# A helical minibinder against a Shewanella DUF4844 protein

The binder covers a mixed surface on its target, a DUF4844 domain-containing protein from Shewanella. This surface comprises a loop rich in proline and other nonpolar residues, a cluster of acidic side chains, a hydrophobic helix near the N-terminus and a tyrosine-bearing helix near the C-terminus.

Target sequence: MHLRYLWFVVLMYLLTSCSFGEEQVLKMNDQVVTKLEVLLAEKKFIEDPVIMYPGAPDDATRISAEVIVNDLTSRILLGIVENPTKDFVLSQFKLTIGQFGSFDSEDADRALRYMERIMDILGIKSSDDLFNEWRYGFEPAENTNKSLN

Starting binder, 85 residues: MDAMERLRREVEALEAEVDRLYASRLPKAALYAEYRRLFSRFKRLFYRYQRLAPRDPDPERAAALLARMEEIFERLAAVYERLRE

The two are predicted to dock like this:
């Protein structure tokens, strides 16, 4: 019925990048901690019709992916009060991204959405291209290899 | 061949695969696997479109390609609805 609105929402979400607003030190309060705890407890990698995500292909895959995101969320909860910085958070994301290399692209994209939600909770505006490099692997190049020209 | 024409050819290849999937009567497990593969491909091509189209000197071909990608998306959305039945 409203496929065009859903389509725009999905595509805008996939491609938001933005970036400027630089926060070296993040603002911490009880709401941030509570929101991270809610995310930690949430059942993950189930169907999400808003973004046309049909869920992980089986329960073993769902649980494996969920454990990885829960571990990330826990590491941030444990460390963020003493390291309230964007650099700390992005370093944890980088470790986690490597764990999704063997997963299907739809599940990896879903994991990135959970990381974007952590960014929103923490007030981080930009991943400094970390997510675009991972999500797409390369920029559509004019005629050059993406690597070392 | 320029990057926009290369993108168009890849979109045409995806279009053919999506049309076959849309017309298919695969059981849900196979439909699910093909849907996930093709939707991933669609998202990567649309990302390339969004980076290339603002710089393309031919706005008519950019608009035509967008219309094709919108049709592909509608087919994928219909397949997704079949998976949810």
């Amino acid at each position: 019925m409203h496929l065009r609105y859903l389509w725009f929402v999905v595509l805008m979400y996939l491609l938001t990048s933005c970036s400027f607003g630089e926060e070296q030190v993040l603002k911490m309060n009880d709401q941030v901690v509570t929101k991270l705890e809610v995310l930690l407890a949430e059942k993950k990698f189930i169907e999400d019709p808003v973004i046309m995500y049909p869920g992980a292909p089986d329960d073993a895959t769902r649980i494996s992916a969920e454990v990885i995101v829960n571990d990330l969320t826990s590491r941030i909860l444990l460390g963020i009060v003493e390291n309230p910085t964007k650099d700390f958070v992005l370093s944890q994301f980088k470790l986690t991204i490597g764990q999704f290399g063997s997963f299907d692209s739809e599940d990896a994209d879903r994991a990135l959405r959970y990381m974007e939600r952590i960014m929103d909770i923490l007030g981080i505006k930009s991943s400094d291209d970390l997510f675009n490099e991972w999500r797409y692997g390369f920029e559509p190049a004019e005629n050059t290899n993406k690597s070392l020209n | 061949m320029d990057a926009m024409e290369r993108l168009r050819r890849e979109v045409e290849a995806l279009e053919a695969e999506v049309d076959r999937l849309y017309a298919s009567r695969l059981p849900k497990a196979a439909l699910y696997a093909e849907y996930r593969r093709l939707f991933s491909r669609f998202k990567r091509l649309f990302y390339r479109y969004q980076r290339l189209a603002p710089r393309d000197p031919d706005p008519e071909r950019a608009a035509a390609l967008l219309a094709r990608m919108e049709e592909i998306f509608e087919r994928l959305a219909a397949v997704y609805e079949r998976l949810r039945e």

The binder's second and third helices meet the target's loop around M52 and P54. The second helix also reaches the target's acidic cluster (D104, E106, D107 and D109) and its Y136. All structures and binding effects described here are computed, and none is measured. Each mutant is built from, and compared with, the best design so far, called the reference.

## The M52 loop and its surroundings

The first mutant carries F39→Y and F73→Y. Both phenylalanines rest against target M52, and F73 also touches target W7. Grafting these changes onto the reference leaves its predicted grip on the target about the same. Binder Y39 gains a hydrogen bond to the backbone of target I51, while Y73 keeps M52 but loses W7 as the pose shifts. Gains and losses may cancel, and the starting design remains the reference.

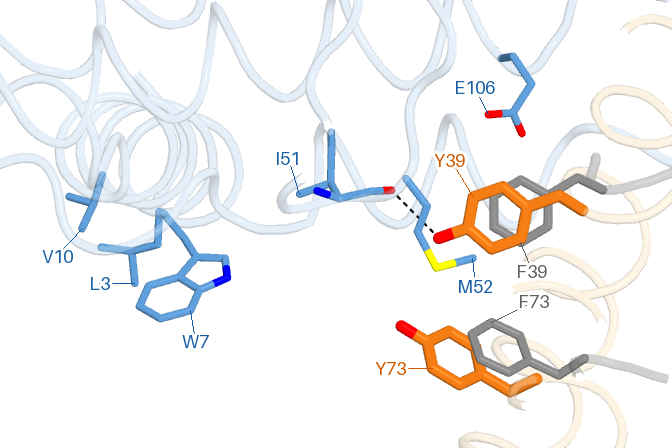
F39→Y and F73→Y beside target W7, I51 and M52, with old side chains in gray, new ones in orange and target residues in blue. These views use one predicted model apiece and draw its polar contacts as dashes; a bond that most other predictions lack is treated as absent in the text.

The next mutant combines R36→F, R44→E and E74→Y. Binder R36 forms salt bridges with target D104 and D107, R44 lies against target Y136, and E74 has no stable partner. Against the reference, this mutant loses heavily on predicted affinity. No reliable bound arrangement emerges. A plausible cause is the removal of positive charge facing an acidic surface, though the changes are not tested separately.

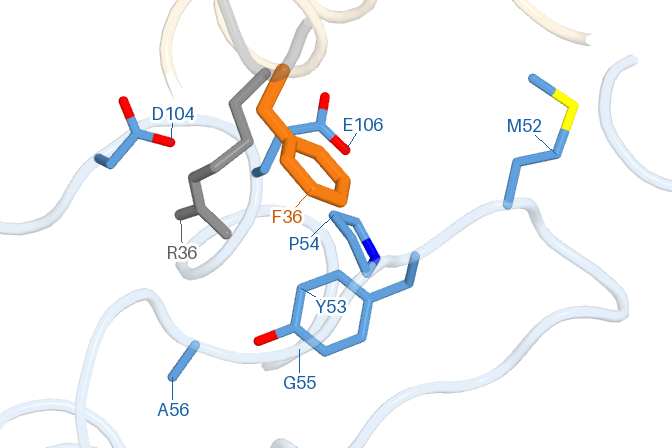
R36→F near target G55, D104 and E106.

Y35→L is paired with R48→L. Binder Y35 lies against target M52 and P54 and hydrogen-bonds to the M52 backbone, whereas R48 makes no lasting contact. With these changes present, the binder's hold is expected to loosen sharply. The mutant cannot be placed with confidence. Leucine has neither the ring nor the hydroxyl of tyrosine, which may leave the loop poorly held.

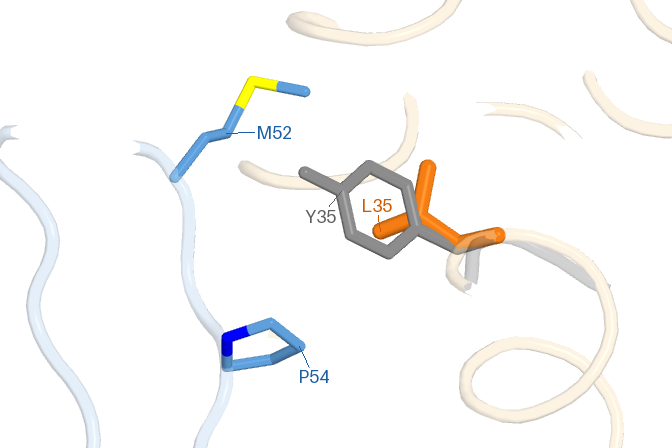
Y35→L beside target M52 and P54.

Y32→S and F73→L replace two aromatic residues. Binder Y32 touches target P54 and P57 and hydrogen-bonds to the backbone of G55 and A56, while F73 meets target W7 and M52. According to the prediction, the pair makes the binder better at holding the target. S32 has no steady contact and L73 keeps only M52, so the contacts do not explain the gain. Both changes are carried forward in the new reference.

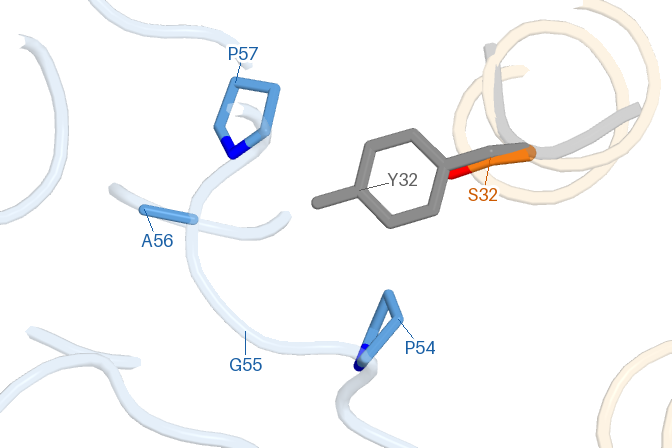
Y32→S beside target P54, G55, A56 and P57.

Another mutant carries Y35→R, F39→M and R44→E. In the reference, Y35 and F39 engage target M52, and R44 only grazes target S105, R135 and Y136. If these changes are introduced, the computed verdict for binding is severe impairment. The pose shifts, and R35 leaves the loop for a salt bridge with target E106. Binder R36 also pairs with E106, while S40 and K43 lose their bonds to it. M39 still touches M52 and E44 meets Y136, so the likelier costs are the lost loop contact and the rearranged polar network.

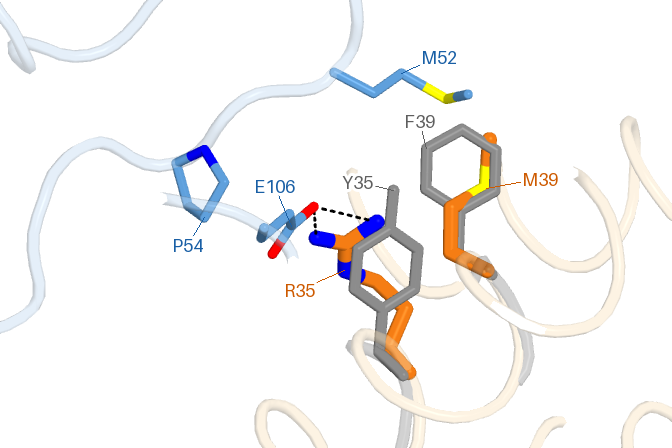
Y35→R and F39→M near target M52, P54 and E106.

## The acidic cluster and its flanks

K43→A and Y47→E alter a lysine that pairs with target E106 and D109 and a tyrosine that leans on target Y136. The short version for this mutant: binding is predicted to be much worse. Its position on the target is uncertain. Alanine cannot form the salt bridges, and the added glutamate may be unwelcome near an already negative surface.

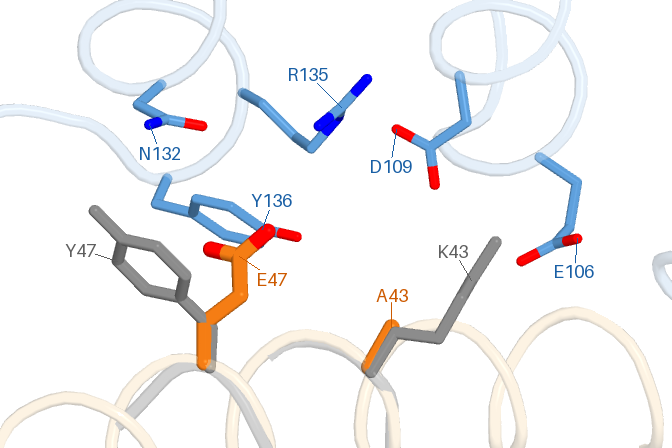
K43→A and Y47→E near target E106, D109 and Y136.

Y35→M, R36→K and F39→A come together. Binder Y35 and F39 sit against target M52, while R36 links the target's G55 backbone with D104 and D107. Adding these changes to the reference greatly loosens its modelled grip. No dependable pose is found, even though the charge is preserved. Loss of the rings around M52 could be responsible, as could lysine's more limited hydrogen bonding compared with arginine.

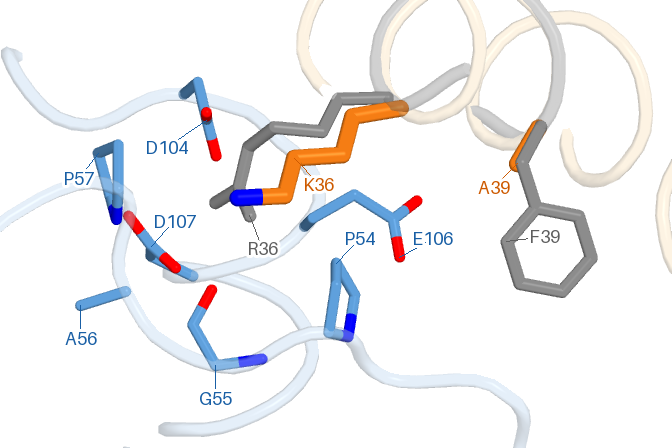
R36→K and F39→A near target P54, G55, D104 and D107.

R36→W and K43→Y put aromatic residues in place of the binder's salt-bridge partners for the acidic cluster. Against the reference, the mutant falls far behind on predicted affinity. It has no well-defined place on the target, which suggests that large rings cannot substitute for charge pairing here.

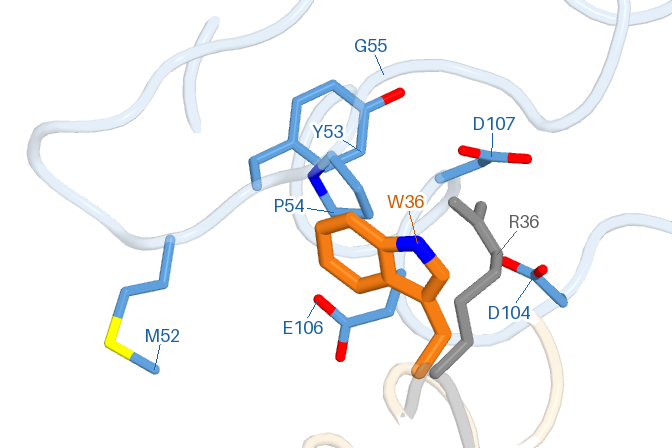
R36→W near target P54, D104, E106 and D107.

K43→N is combined with Y80→R. Binder K43 pairs with target E106 and D109, and Y80 hydrogen-bonds to target E47 while lying along P49, M52, Y53 and P54. Provided both changes are present, the binder's hold is predicted to slacken greatly. The bound arrangement is unresolved. Asparagine is short and neutral, and arginine probably fits the nonpolar loop less well than a ring does.

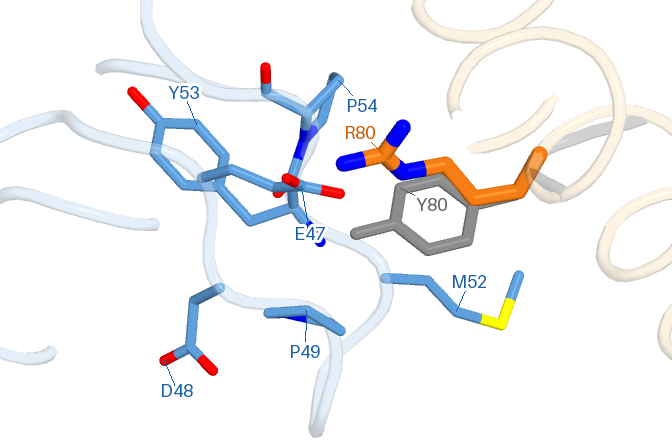
Y80→R beside target E47, P49, M52 and P54.

The following mutant has Y47→F, A77→K and Y80→H. Binder Y47 touches target Y136, A77 touches target M52, and Y80 spans the loop from target E47 to P54. The prediction is that these changes make the binder worse at holding the target. In a shifted pose, F47 meets target N132 and Y136, and K77 still meets M52. H80 keeps much of the loop packing but loses Y53 and the hydrogen bond to E47, which may contribute to the decline.

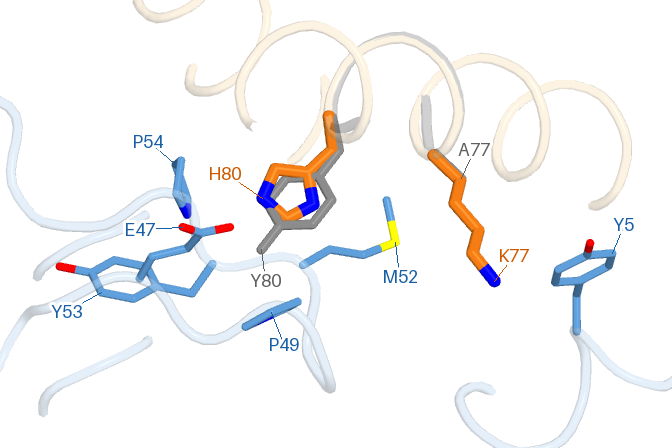
Y80→H and A77→K near target E47, P49, M52 and Y53.

F39→Y, K43→R and Y47→F alter residues that contact target M52, the E106 and D109 pair, and Y136, respectively. With these changes introduced, the predicted verdict is a large loss of binding. Y39 bonds to the backbone of target I51, and R43 keeps the salt bridges but sits near the like charge of target R113. F47 has no stable contact, and binder Y35 no longer packs against M52. Repulsion and lost packing may add up, even though each substitution is chemically conservative.

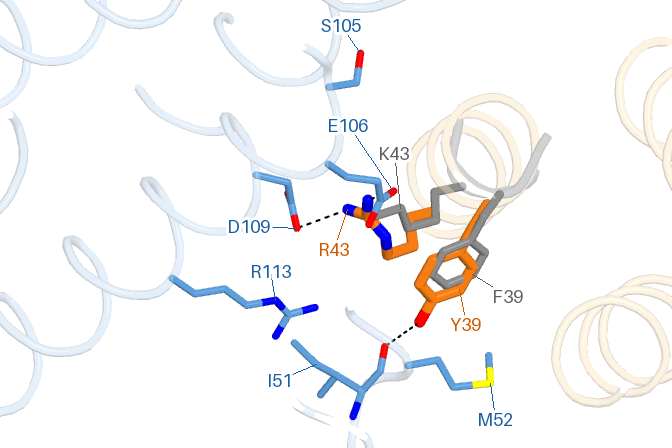
K43→R and F39→Y near target I51, M52, E106, D109 and R113.

R36→V, K43→D and Y80→V replace the basic residues facing the acidic cluster and the tyrosine lying along the loop. In short, predicted binding is about unchanged. The binder, however, adopts a different pose. V36 touches target L78, D43 touches target V67 near the like-charged D71, and V80 meets target E37, L40 and A41. The tie therefore says little about what the original site tolerates, and the reference is kept.

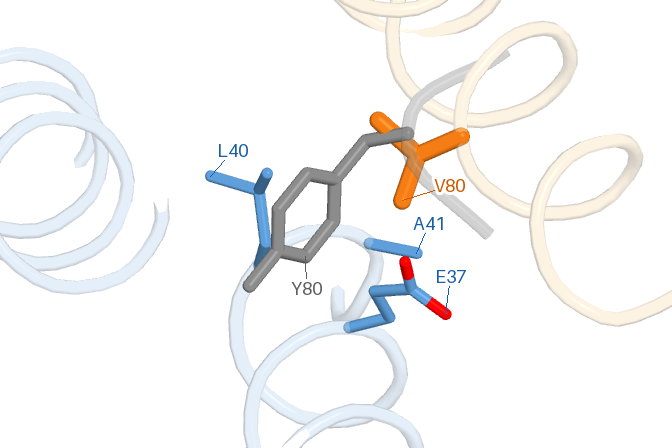
Y80→V with target E37, L40 and A41.

K43→R and L73→R place arginines where the reference contacts target E106 and D109, and target M52, respectively. Grafting them onto the reference weakens its computed grip by a wide margin. R43 retains the salt bridges and R73 still reaches M52, but the pose shifts and binder Y35 loses its packing against M52. A charge in this nonpolar region may be costly. R43 could also contribute, since both mutants containing it fare badly.

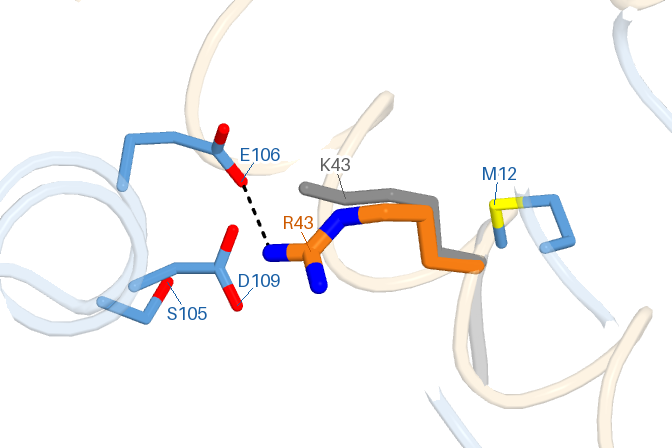
K43→R near target S105, E106 and D109.

R36→G, K43→M and R84→M change three basic residues. The first two face the acidic cluster, and R84 forms a salt bridge with target E47 and touches P49. Compared with the reference, the mutant loses badly on expected affinity. No convincing pose is obtained, consistent with a need for positive charge opposite the carboxylates of this site.

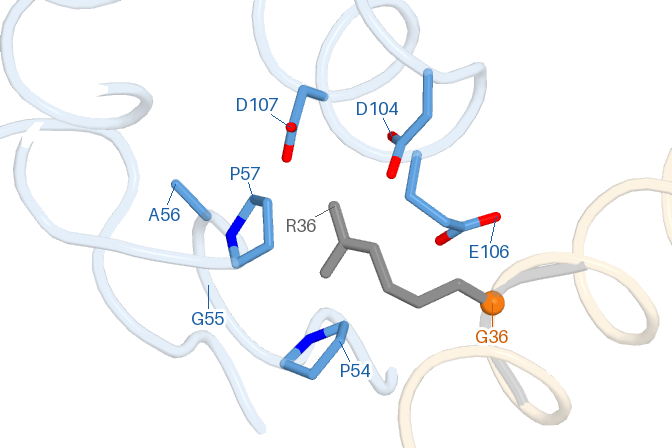
R36→G near target G55, D104, E106 and D107.

## Along the target helices bearing Y136, E106 and W7

R44→P and Y47→M act near target Y136, which binder R44 brushes and Y47 rests against. Once both are present, the binder's hold is predicted to loosen markedly. The complex cannot be modelled with confidence. Proline probably distorts the second helix, which carries much of the interface, and methionine may be a poor stand-in for the ring.

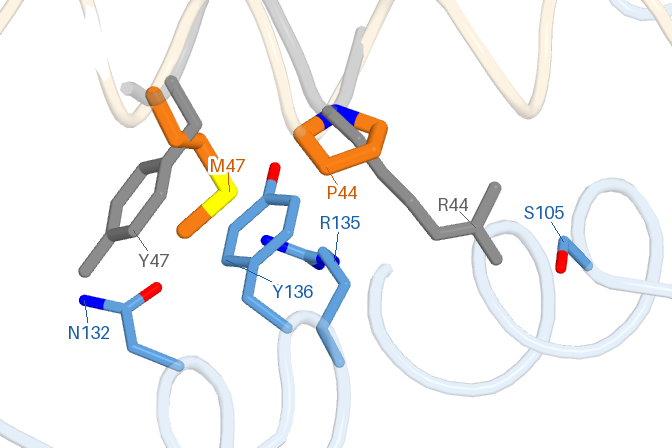
R44→P and Y47→M near target N132, R135 and Y136.

Y47→Q and R84→K alter the binder's contact with target Y136 and its salt bridge with target E47. According to the prediction, they leave the binder less able to hold the target. As the pose shifts, Q47 hydrogen-bonds to target N132 instead of packing against Y136, and K84 only skims E47. The new bond apparently does not repay the lost packing and charge pairing.

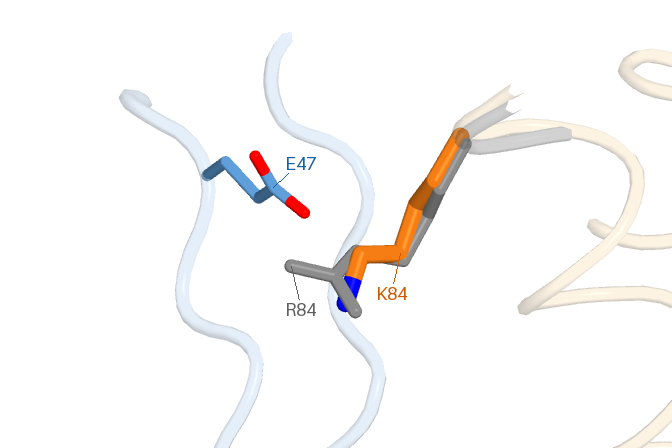
R84→K beside target E47.

A30→E, S40→G and L66→F are made together. Binder S40 hydrogen-bonds to target E106, while A30 and L66 have no steady partners on the target. If these changes are introduced, the computed verdict for binding is improvement. The pose shifts and G40 bonds to E106 through its backbone, while E30 and F66 make no lasting contact. Removing the side chain may let the helix settle closer, but indirect effects of the other changes are also possible. All three pass into the new reference.

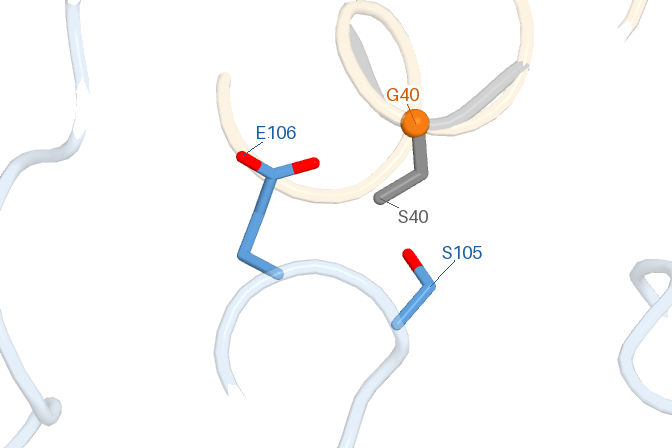
S40→G beside target S105 and E106.

E10→K, R41→K and L73→A are applied to this reference, in which L73 touches target W7 and M52, and E10 and R41 have no regular contact. The short version: much weaker predicted binding. The mutant has no trustworthy pose. Alanine may be too small to fill the space between W7 and M52, although the other changes could affect the binder's own fold.

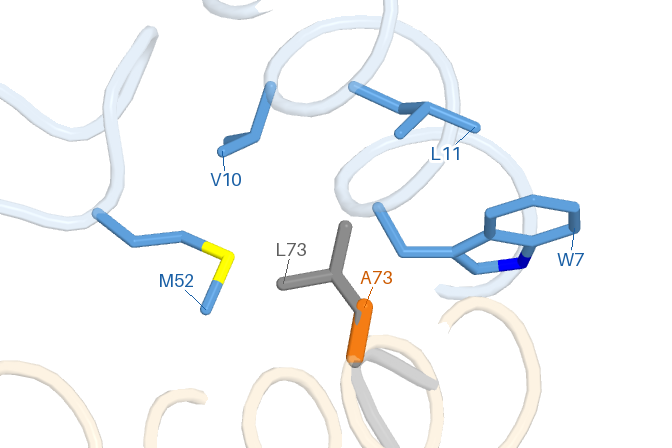
L73→A near target W7, V10, L11 and M52.

## The whole interface

The best design carries A30→E, Y32→S, S40→G, L66→F and F73→L. It is predicted to bind far better than the starting design, and its interface is modelled with confidence.

Final binder: MDAMERLRREVEALEAEVDRLYASRLPKAELSAEYRRLFGRFKRLFYRYQRLAPRDPDPERAAALFARMEEILERLAAVYERLRE

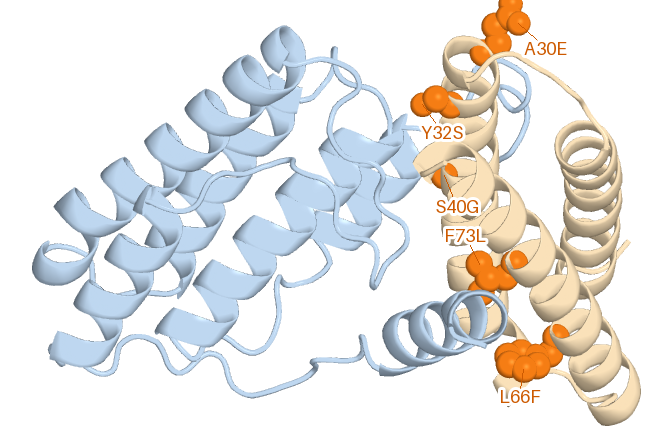
The final complex, with the target in pale blue, the binder in pale orange and side chains that differ from the start as orange spheres.

The predictions favor a binder that surrounds target M52 with nonpolar side chains. Binder Y35 and Y80 combine ring packing with hydrogen bonds, to the target's M52 backbone and E47 respectively, and F39 adds another ring. Binder L73 and A77 contact both M52 and W7, while F46 covers target L11 and L15. At position 73, the favored designs have a medium-sized hydrophobic residue.

They also favor positive charge opposite the target's acids: R36 for D104 and D107, K43 for E106 and D109, and R84 for E47. In the final design, binder R44 pairs with D109 as well, G40 offers its backbone to E106, and Y47 rests on target N132 and Y136. A large side chain at binder position 32 appears unnecessary.

At this site, the predictions argue against removing those basic residues, replacing the tyrosines at 35, 47 and 80, putting alanine or arginine at 73, or introducing proline into the second helix. Because every mutant combines several changes, these preferences for individual positions remain inferences.